# Mutating a minibinder against a Rhizobium transcriptional regulator

A single arginine stands among the hydrophobic, polar and acidic residues of the binding site on this target, a transcriptional regulator from Rhizobium (possibly just one domain of it). All structures and binding outcomes here come from computation, not experiment.

Target sequence: MNDVGSSRNSLTQKSELEVLAVAAIREHRRLIAADEAVYKEWTRASADPSFSAAVLKSLQDEYVARQKKSEVQQEELSEIIDALGYIPEVPLDKHE

Starting minibinder, 88 residues: PSREERMRSLEGAAGALHRSRTVLRIAIQEAEQDGNERMATRYRKMLAKVEKMSARVEGMNPANLEETIETLKEAEELLREIRELLNQ

Predicted structure:
């Protein structure tokens, strides 16, 4: 926990920024996976003529909304990385 | 589009390209962790394109109507390519 810092130097601030960066990178990965899932659902529905136009539009609207959410999160991530000055390595999963 | 609209569009493009640089750098690290050199190479080539486009956008004089419009079109196309690459 890196929450103490009344007279802390820049190394302590970097440690706190790194925690935020790791969390933001993990959220970035989660959002990309969710976006891909919705994109695949929309693509599948588009190829199936039994889906109504209303359902297809609902899926398209969801994908667009997710893209906007991802763009906002990418802005936050970029600001954290700019302040930190490097990109910490965040393990992809527990394969090792 | 007015000069003011062109200036705002250039600022928006610069921001989007900066965010894309960050996302591509993360993608490169992830590809390297996976030993996926083919994808790491593709991301690095895309990053180089982003850095060049970012410099063009940030150096563009919005008073130059036709050149600004062409640059914004090219930036939008590049941003679309990046989204497609990252969502494969």
């Amino acid at each position: 926990m890196n929450d103490v810092g009344s007279s802390r130097n820049s190394l302590t601030q970097k440690s706190e920024l790194e925690v935020l960066a790791v969390a933001a990178i993990r959220e970035h990965r989660r959002l990309i996976a969710a976006d891909e899932a919705v994109y695949k659902e929309w693509t599948r529905a588009s190829a199936d003529p039994s889906f109504s136009a209303a359902v297809l539009k609902s899926l398209q609207d969801e994908y667009v909304a997710r893209q906007k959410k991802s763009e906002v999160q990418q802005e936050e991530l970029s600001e954290i990385i700019d302040a930190l000055g490097y990109i910490p390595e965040v393990p992809l999963d527990k394969h090792e | 589009p007015s000069r003011e609209e062109r200036m705002r569009s250039l600022e928006g493009a610069a921001g989007a390209l900066h965010r894309s640089r960050t996302v591509l750098r993360i993608a490169i690290q992830e590809a390297e962790q996976d030993g996926n050199e083919r994808m790491a190479t593709r991301y690095r080539k895309m990053l180089a394109k982003v850095e060049k486009m970012s410099a063009r956008v940030e150096g563009m004089n919005p008073a130059n109507l036709e050149e600004t419009i062409e640059t914004l079109k090219e930036a939008e196309e590049l941003l679309r390519e990046i989204r497609e690459l990252l969502n494969q």

Each candidate is a mutant of the template, the best design so far. Its mutation is carried forward only if it ranks better.

## T22L

Binder T22, in helix 2, hydrogen-bonds to target S78 and rests against I81. How does leucine fare?

It ranks worse. Leucine reaches target L77 and I87 as well, but loses the hydrogen bond, and binder I26 slips off L77. The larger side chain may crowd its neighbor.

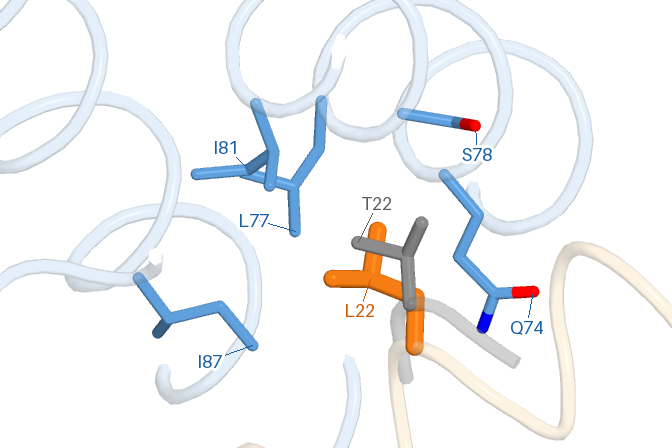
T22L beside target Q74, L77, S78, I81 and I87, with the old side chain gray, the new one orange and target residues blue. In every panel, a dashed line is a polar contact in that particular model; the text goes by what most predictions agree on, which may be fewer bonds.

## H18R

Binder H18, in helix 2, hydrogen-bonds to target S78 and D82. What happens with arginine?

The mutation is predicted to be tolerated. Arginine leaves both partners for a salt bridge with target E75, which probably offsets the loss.

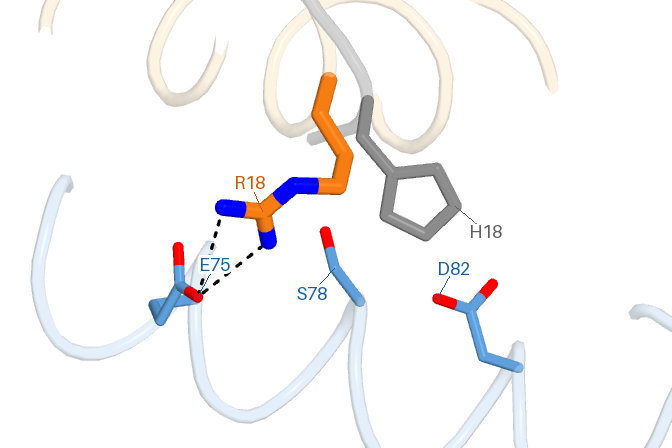
H18R with target E75, S78 and D82.

## I26M

Binder I26, in helix 2, nestles among target I25, L77 and I87. Can methionine take its place?

This candidate is predicted to bind far worse, and no reliable complex emerges. The hydrophobic patch may need a compact, branched side chain more than a long, flexible one.

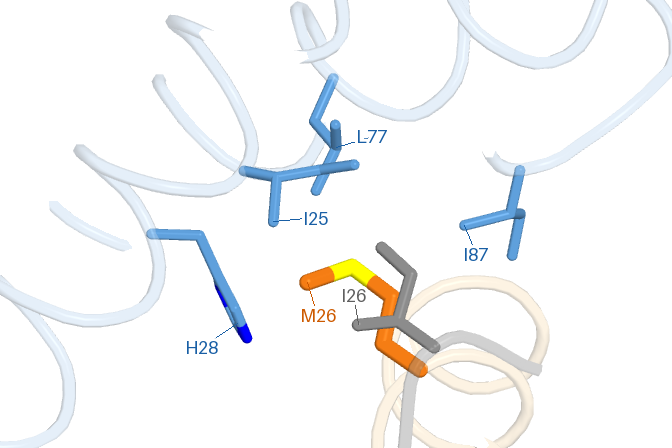
I26M with target I25, H28, L77 and I87.

## H18F

What if phenylalanine replaces binder H18, the hydrogen-bond partner of target S78 and D82?

The candidate comes out behind in the prediction. The new ring lies against both residues but cannot hydrogen-bond, which is the likely cost.

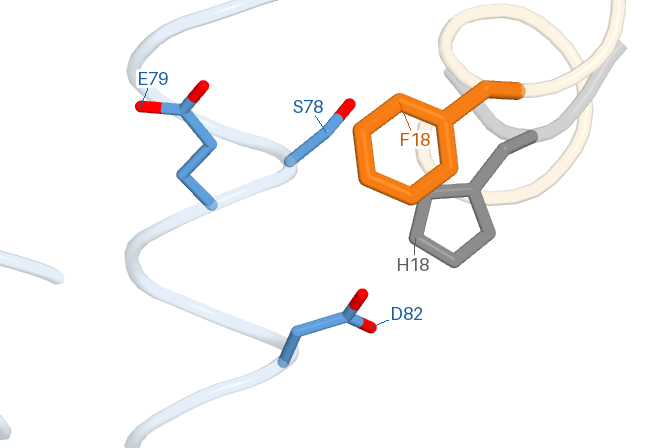
H18F with target S78, E79 and D82.

## N87G

Binder N87, at the end of helix 4, only grazes target I32 and Y63. Does removing its side chain matter?

The ranking hardly moves. Glycine just brushes target E36, so apparently one marginal contact replaces others.

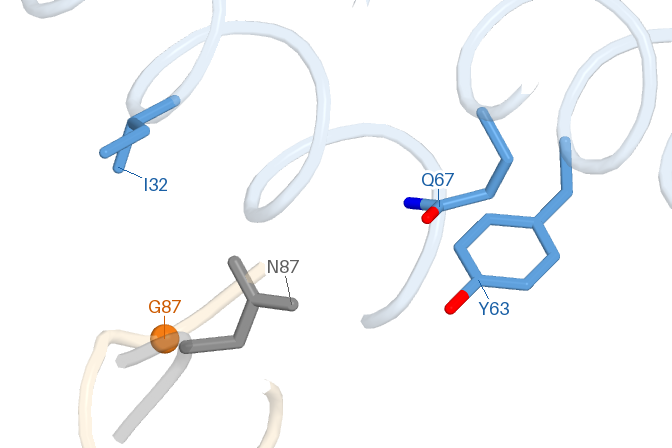
N87G with target I32, Y63 and Q67.

## E30K

Binder E30, in helix 2, forms a salt bridge with target R29 and leans on L92. What does lysine do here?

It is predicted to impair binding severely, leaving the binder's placement uncertain. The charge reversal probably turns attraction to target R29 into repulsion.

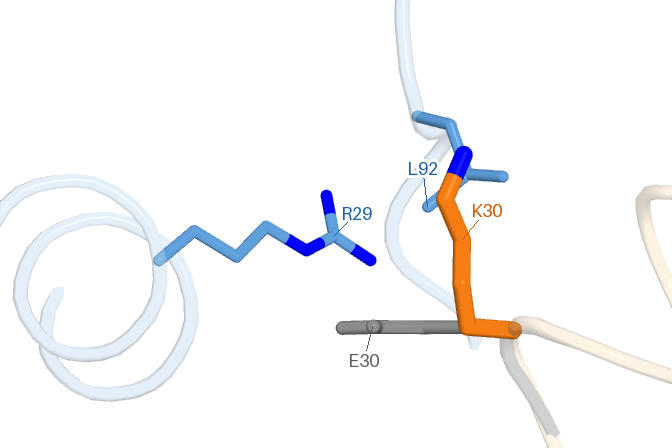
E30K laid onto the earlier design's pose, with target R29 and L92.

## V23D

Binder V23, in helix 2, sits against target H28 and Q74. How does aspartate compare?

It ranks far worse, with no dependable binding arrangement. Burying a charge where valine fitted probably costs too much in lost hydration.

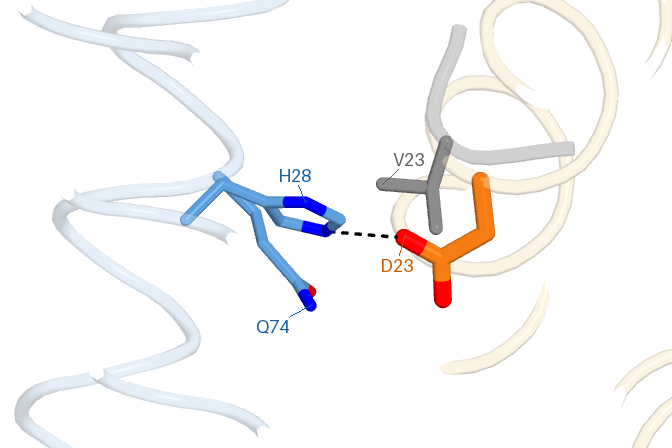
V23D with target H28 and Q74.

## Q88R

Binder Q88, the terminal loop residue, makes glancing contact with target E36. Does arginine make a difference?

Predicted binding is essentially unchanged. Arginine also only skims E36, perhaps because the chain end is too mobile to hold a salt bridge.

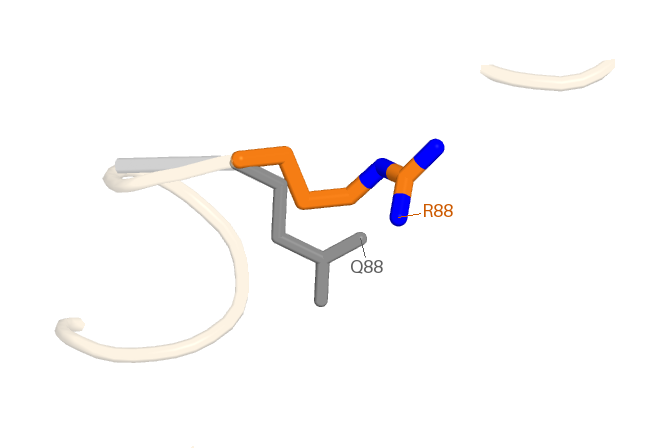
Q88R, with no target residue near enough to draw.

## E30R

Binder E30 pairs with target R29 and touches L92. What follows when it becomes arginine?

The mutation is predicted to be highly damaging, and the complex cannot be modelled with confidence. As with lysine, a positive charge facing target R29 is the likely problem.

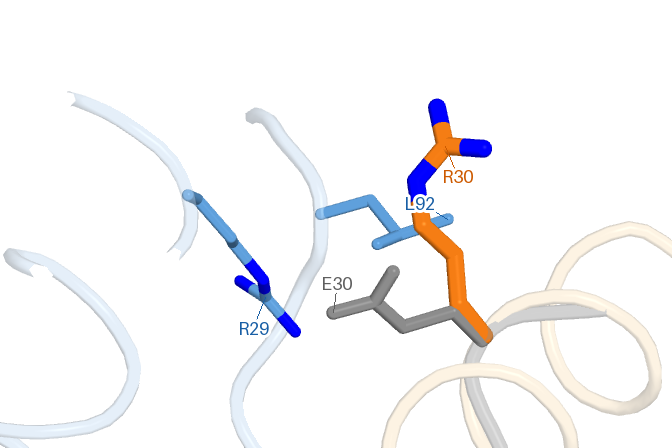
E30R laid onto the earlier design's pose, with target R29 and L92.

## Q29R

Binder Q29, in helix 2, lies against target I87 and hydrogen-bonds to its backbone. Can arginine do that job?

The candidate ranks about level with the template. Arginine keeps both interactions, suggesting that either long hydrogen-bond donor serves, although binder E30 and Q33 lose touch with target L92.

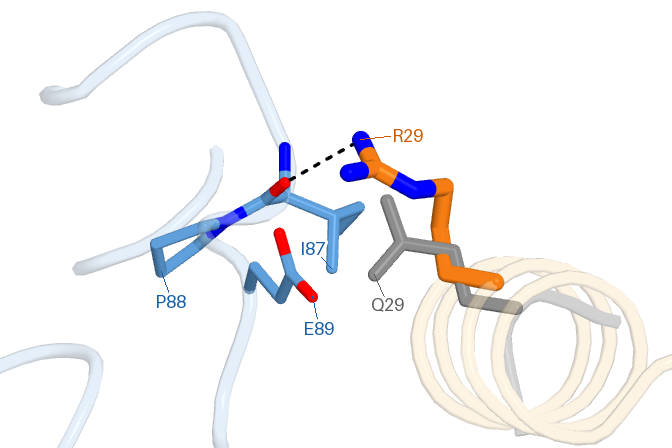
Q29R with target I87, P88 and E89.

## R25H

Binder R25, in helix 2, rests on target I87. What is the effect of histidine?

It is predicted to be tolerated. Histidine still meets I87, so arginine's length and charge seem dispensable. Elsewhere, binder N87 gains a hydrogen bond to target Y63, while binder T22 loses its bond to S78.

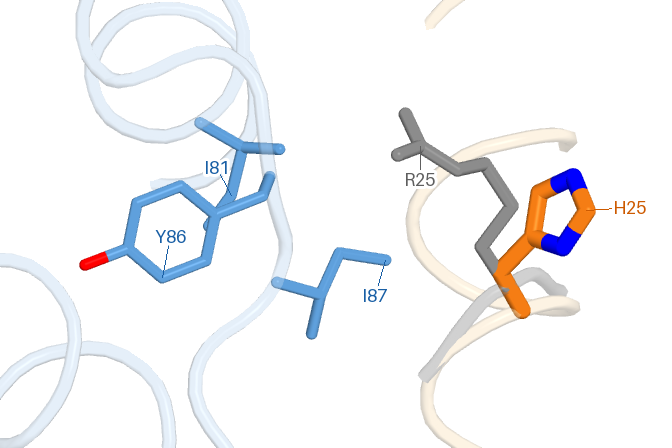
R25H with target I81, Y86 and I87.

## R83H

Binder R83, in helix 4, scarcely reaches target Q67. How does histidine rank here?

It comes out behind in the prediction. Histidine makes only faint contact with target Y63 and Q67, and the contacts do not explain the drop.

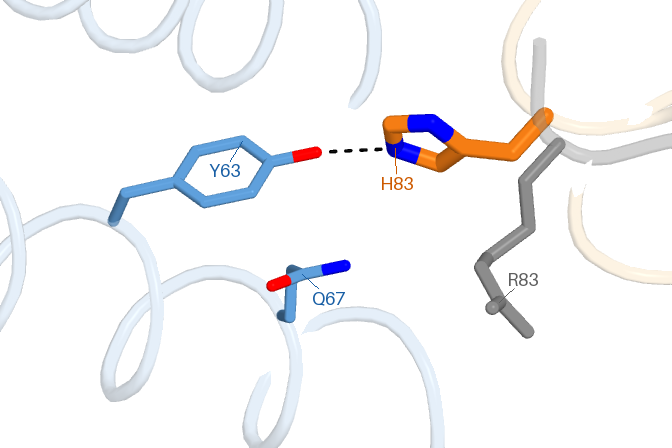
R83H with target Y63 and Q67.

## H18Q

Can glutamine stand in for binder H18 in its hydrogen bonds to target S78 and D82?

The candidate is predicted to bind worse. Glutamine hardly engages either residue, and binder T22 loses contact with target I81. Like phenylalanine, and unlike arginine, it seems to offer no replacement polar interaction.

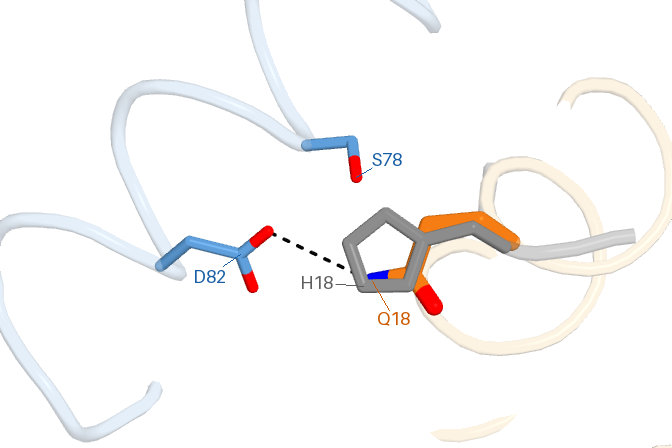
H18Q with target S78 and D82.

## R25W

Binder R25 lies against target I87. What happens with tryptophan in that spot?

The candidate falls far behind in the prediction, with no trustworthy pose. Since histidine is accommodated, the bulkier double ring may simply not fit beside this target loop.

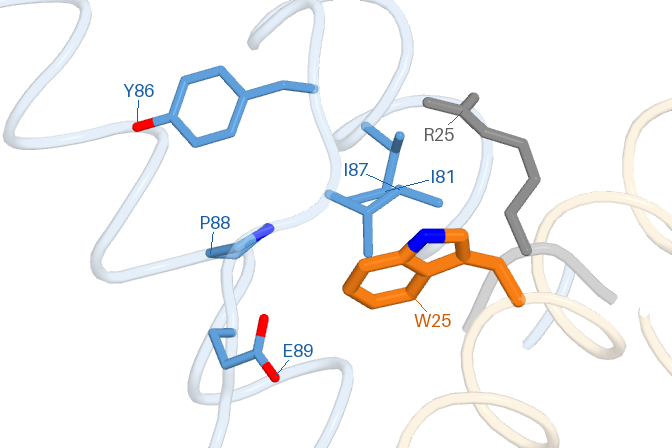
R25W with target I81, Y86, I87, P88 and E89.

## Q88E

Binder Q88 lightly brushes target E36. Does a negative charge change things?

The ranking stays about the same. Glutamate remains at the fringe of E36, and binder N87 gains a hydrogen bond to target Y63. The terminus appears indifferent to charge.

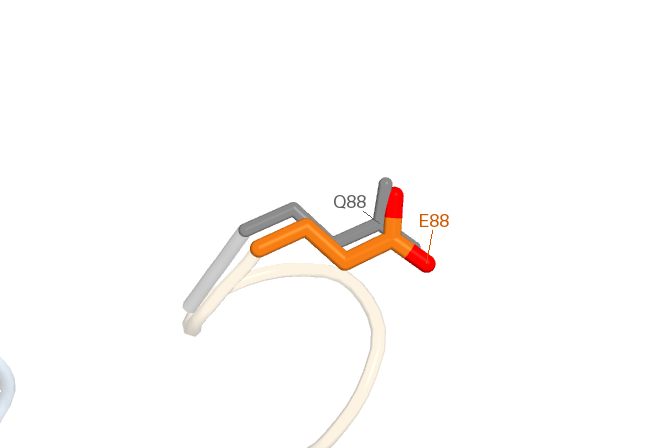
Q88E, with no target residue near enough to draw.

## L10P

Binder L10, near the start of helix 2, has no lasting contact with the target. What does proline do?

It is predicted to improve binding, and this candidate becomes the template. Proline makes no steady contact either, but binder R6 gains a salt bridge with target E75, while binder T22 lets go of S78. Proline can suit a helix's first turn, so it may act by stiffening or reorienting the backbone.

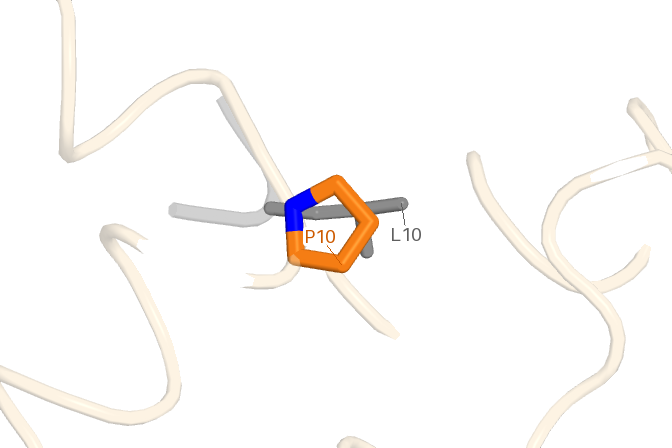
L10P, with no target residue near enough to draw.

## V23S

In the L10P template, binder V23 still presses against target H28 and Q74. How does serine fare?

It ranks far worse. Serine hydrogen-bonds to both residues, and binder R6 loses its bridge to target E75. Together with aspartate, this suggests that the position needs nonpolar bulk, despite its polar neighbors.

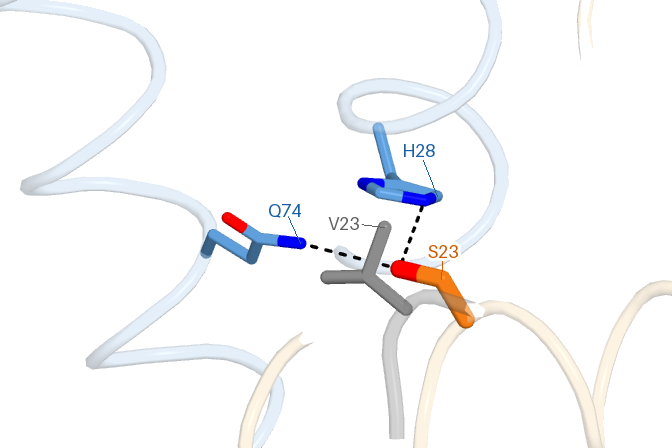
V23S with target H28 and Q74.

## N64E

Binder N64, in helix 4, makes no consistent target contact. Does glutamate alter the prediction?

The candidate comes out ahead and becomes the template, retaining L10P. Glutamate has no steady partner, but the pose shifts: binder H18, R19 and T22 settle against target S78, E71 and L77, respectively, while some contacts go, including binder R6's bridge to E75. Glutamate may stabilize the start of its helix, though no direct contact explains the gain.

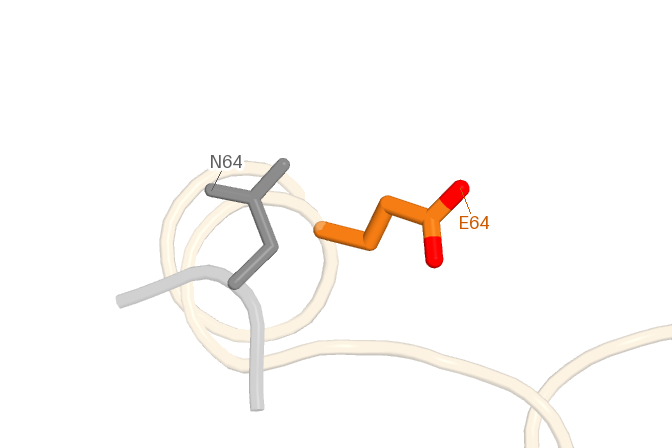
N64E with the old binder laid onto the new pose and no target residue near enough to draw.

## What the target wants

The best design carries L10P/N64E and ranks far better than the start, with a confidently predicted interface.

Final sequence: PSREERMRSPEGAAGALHRSRTVLRIAIQEAEQDGNERMATRYRKMLAKVEKMSARVEGMNPAELEETIETLKEAEELLREIRELLNQ

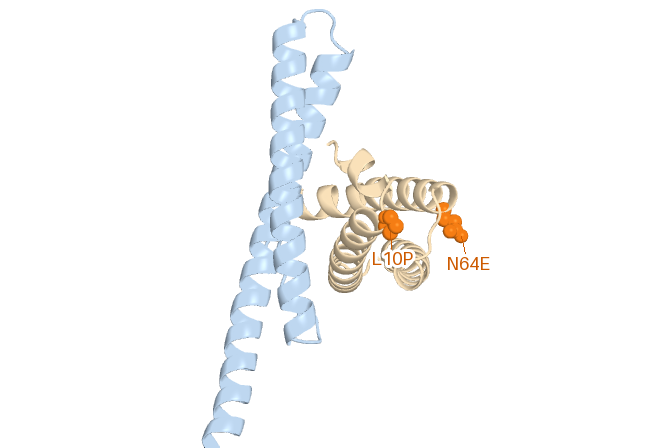
The final complex, with the target pale blue, the binder pale orange and the L10P/N64E side chains as orange spheres.

Binder helix 2 carries most of the modelled interface. Helix 4 supports it, with R80 forming a salt bridge to target E36, and R83 and L86 resting on target I32.

At the center, the predictions favor compact, branched hydrophobic residues: binder V23 against target H28 and Q74, and binder I26 against H28, L77 and I87. They also favor an acid at binder position 30, facing target R29.

Around this core, binder position 18 does best with histidine or arginine engaging a target acid, and position 22 prefers threonine to leucine. Beside target I87, binder position 25 accepts arginine or histidine, and position 29 glutamine or arginine. The binder's last two residues tolerate the changes tried, while both predicted gains come from positions without steady target contact.

In the binder, the predictions argue most strongly against a positive charge at 30, aspartate or serine at 23, methionine at 26 and tryptophan at 25. They also disfavor phenylalanine or glutamine at 18 and histidine at 83.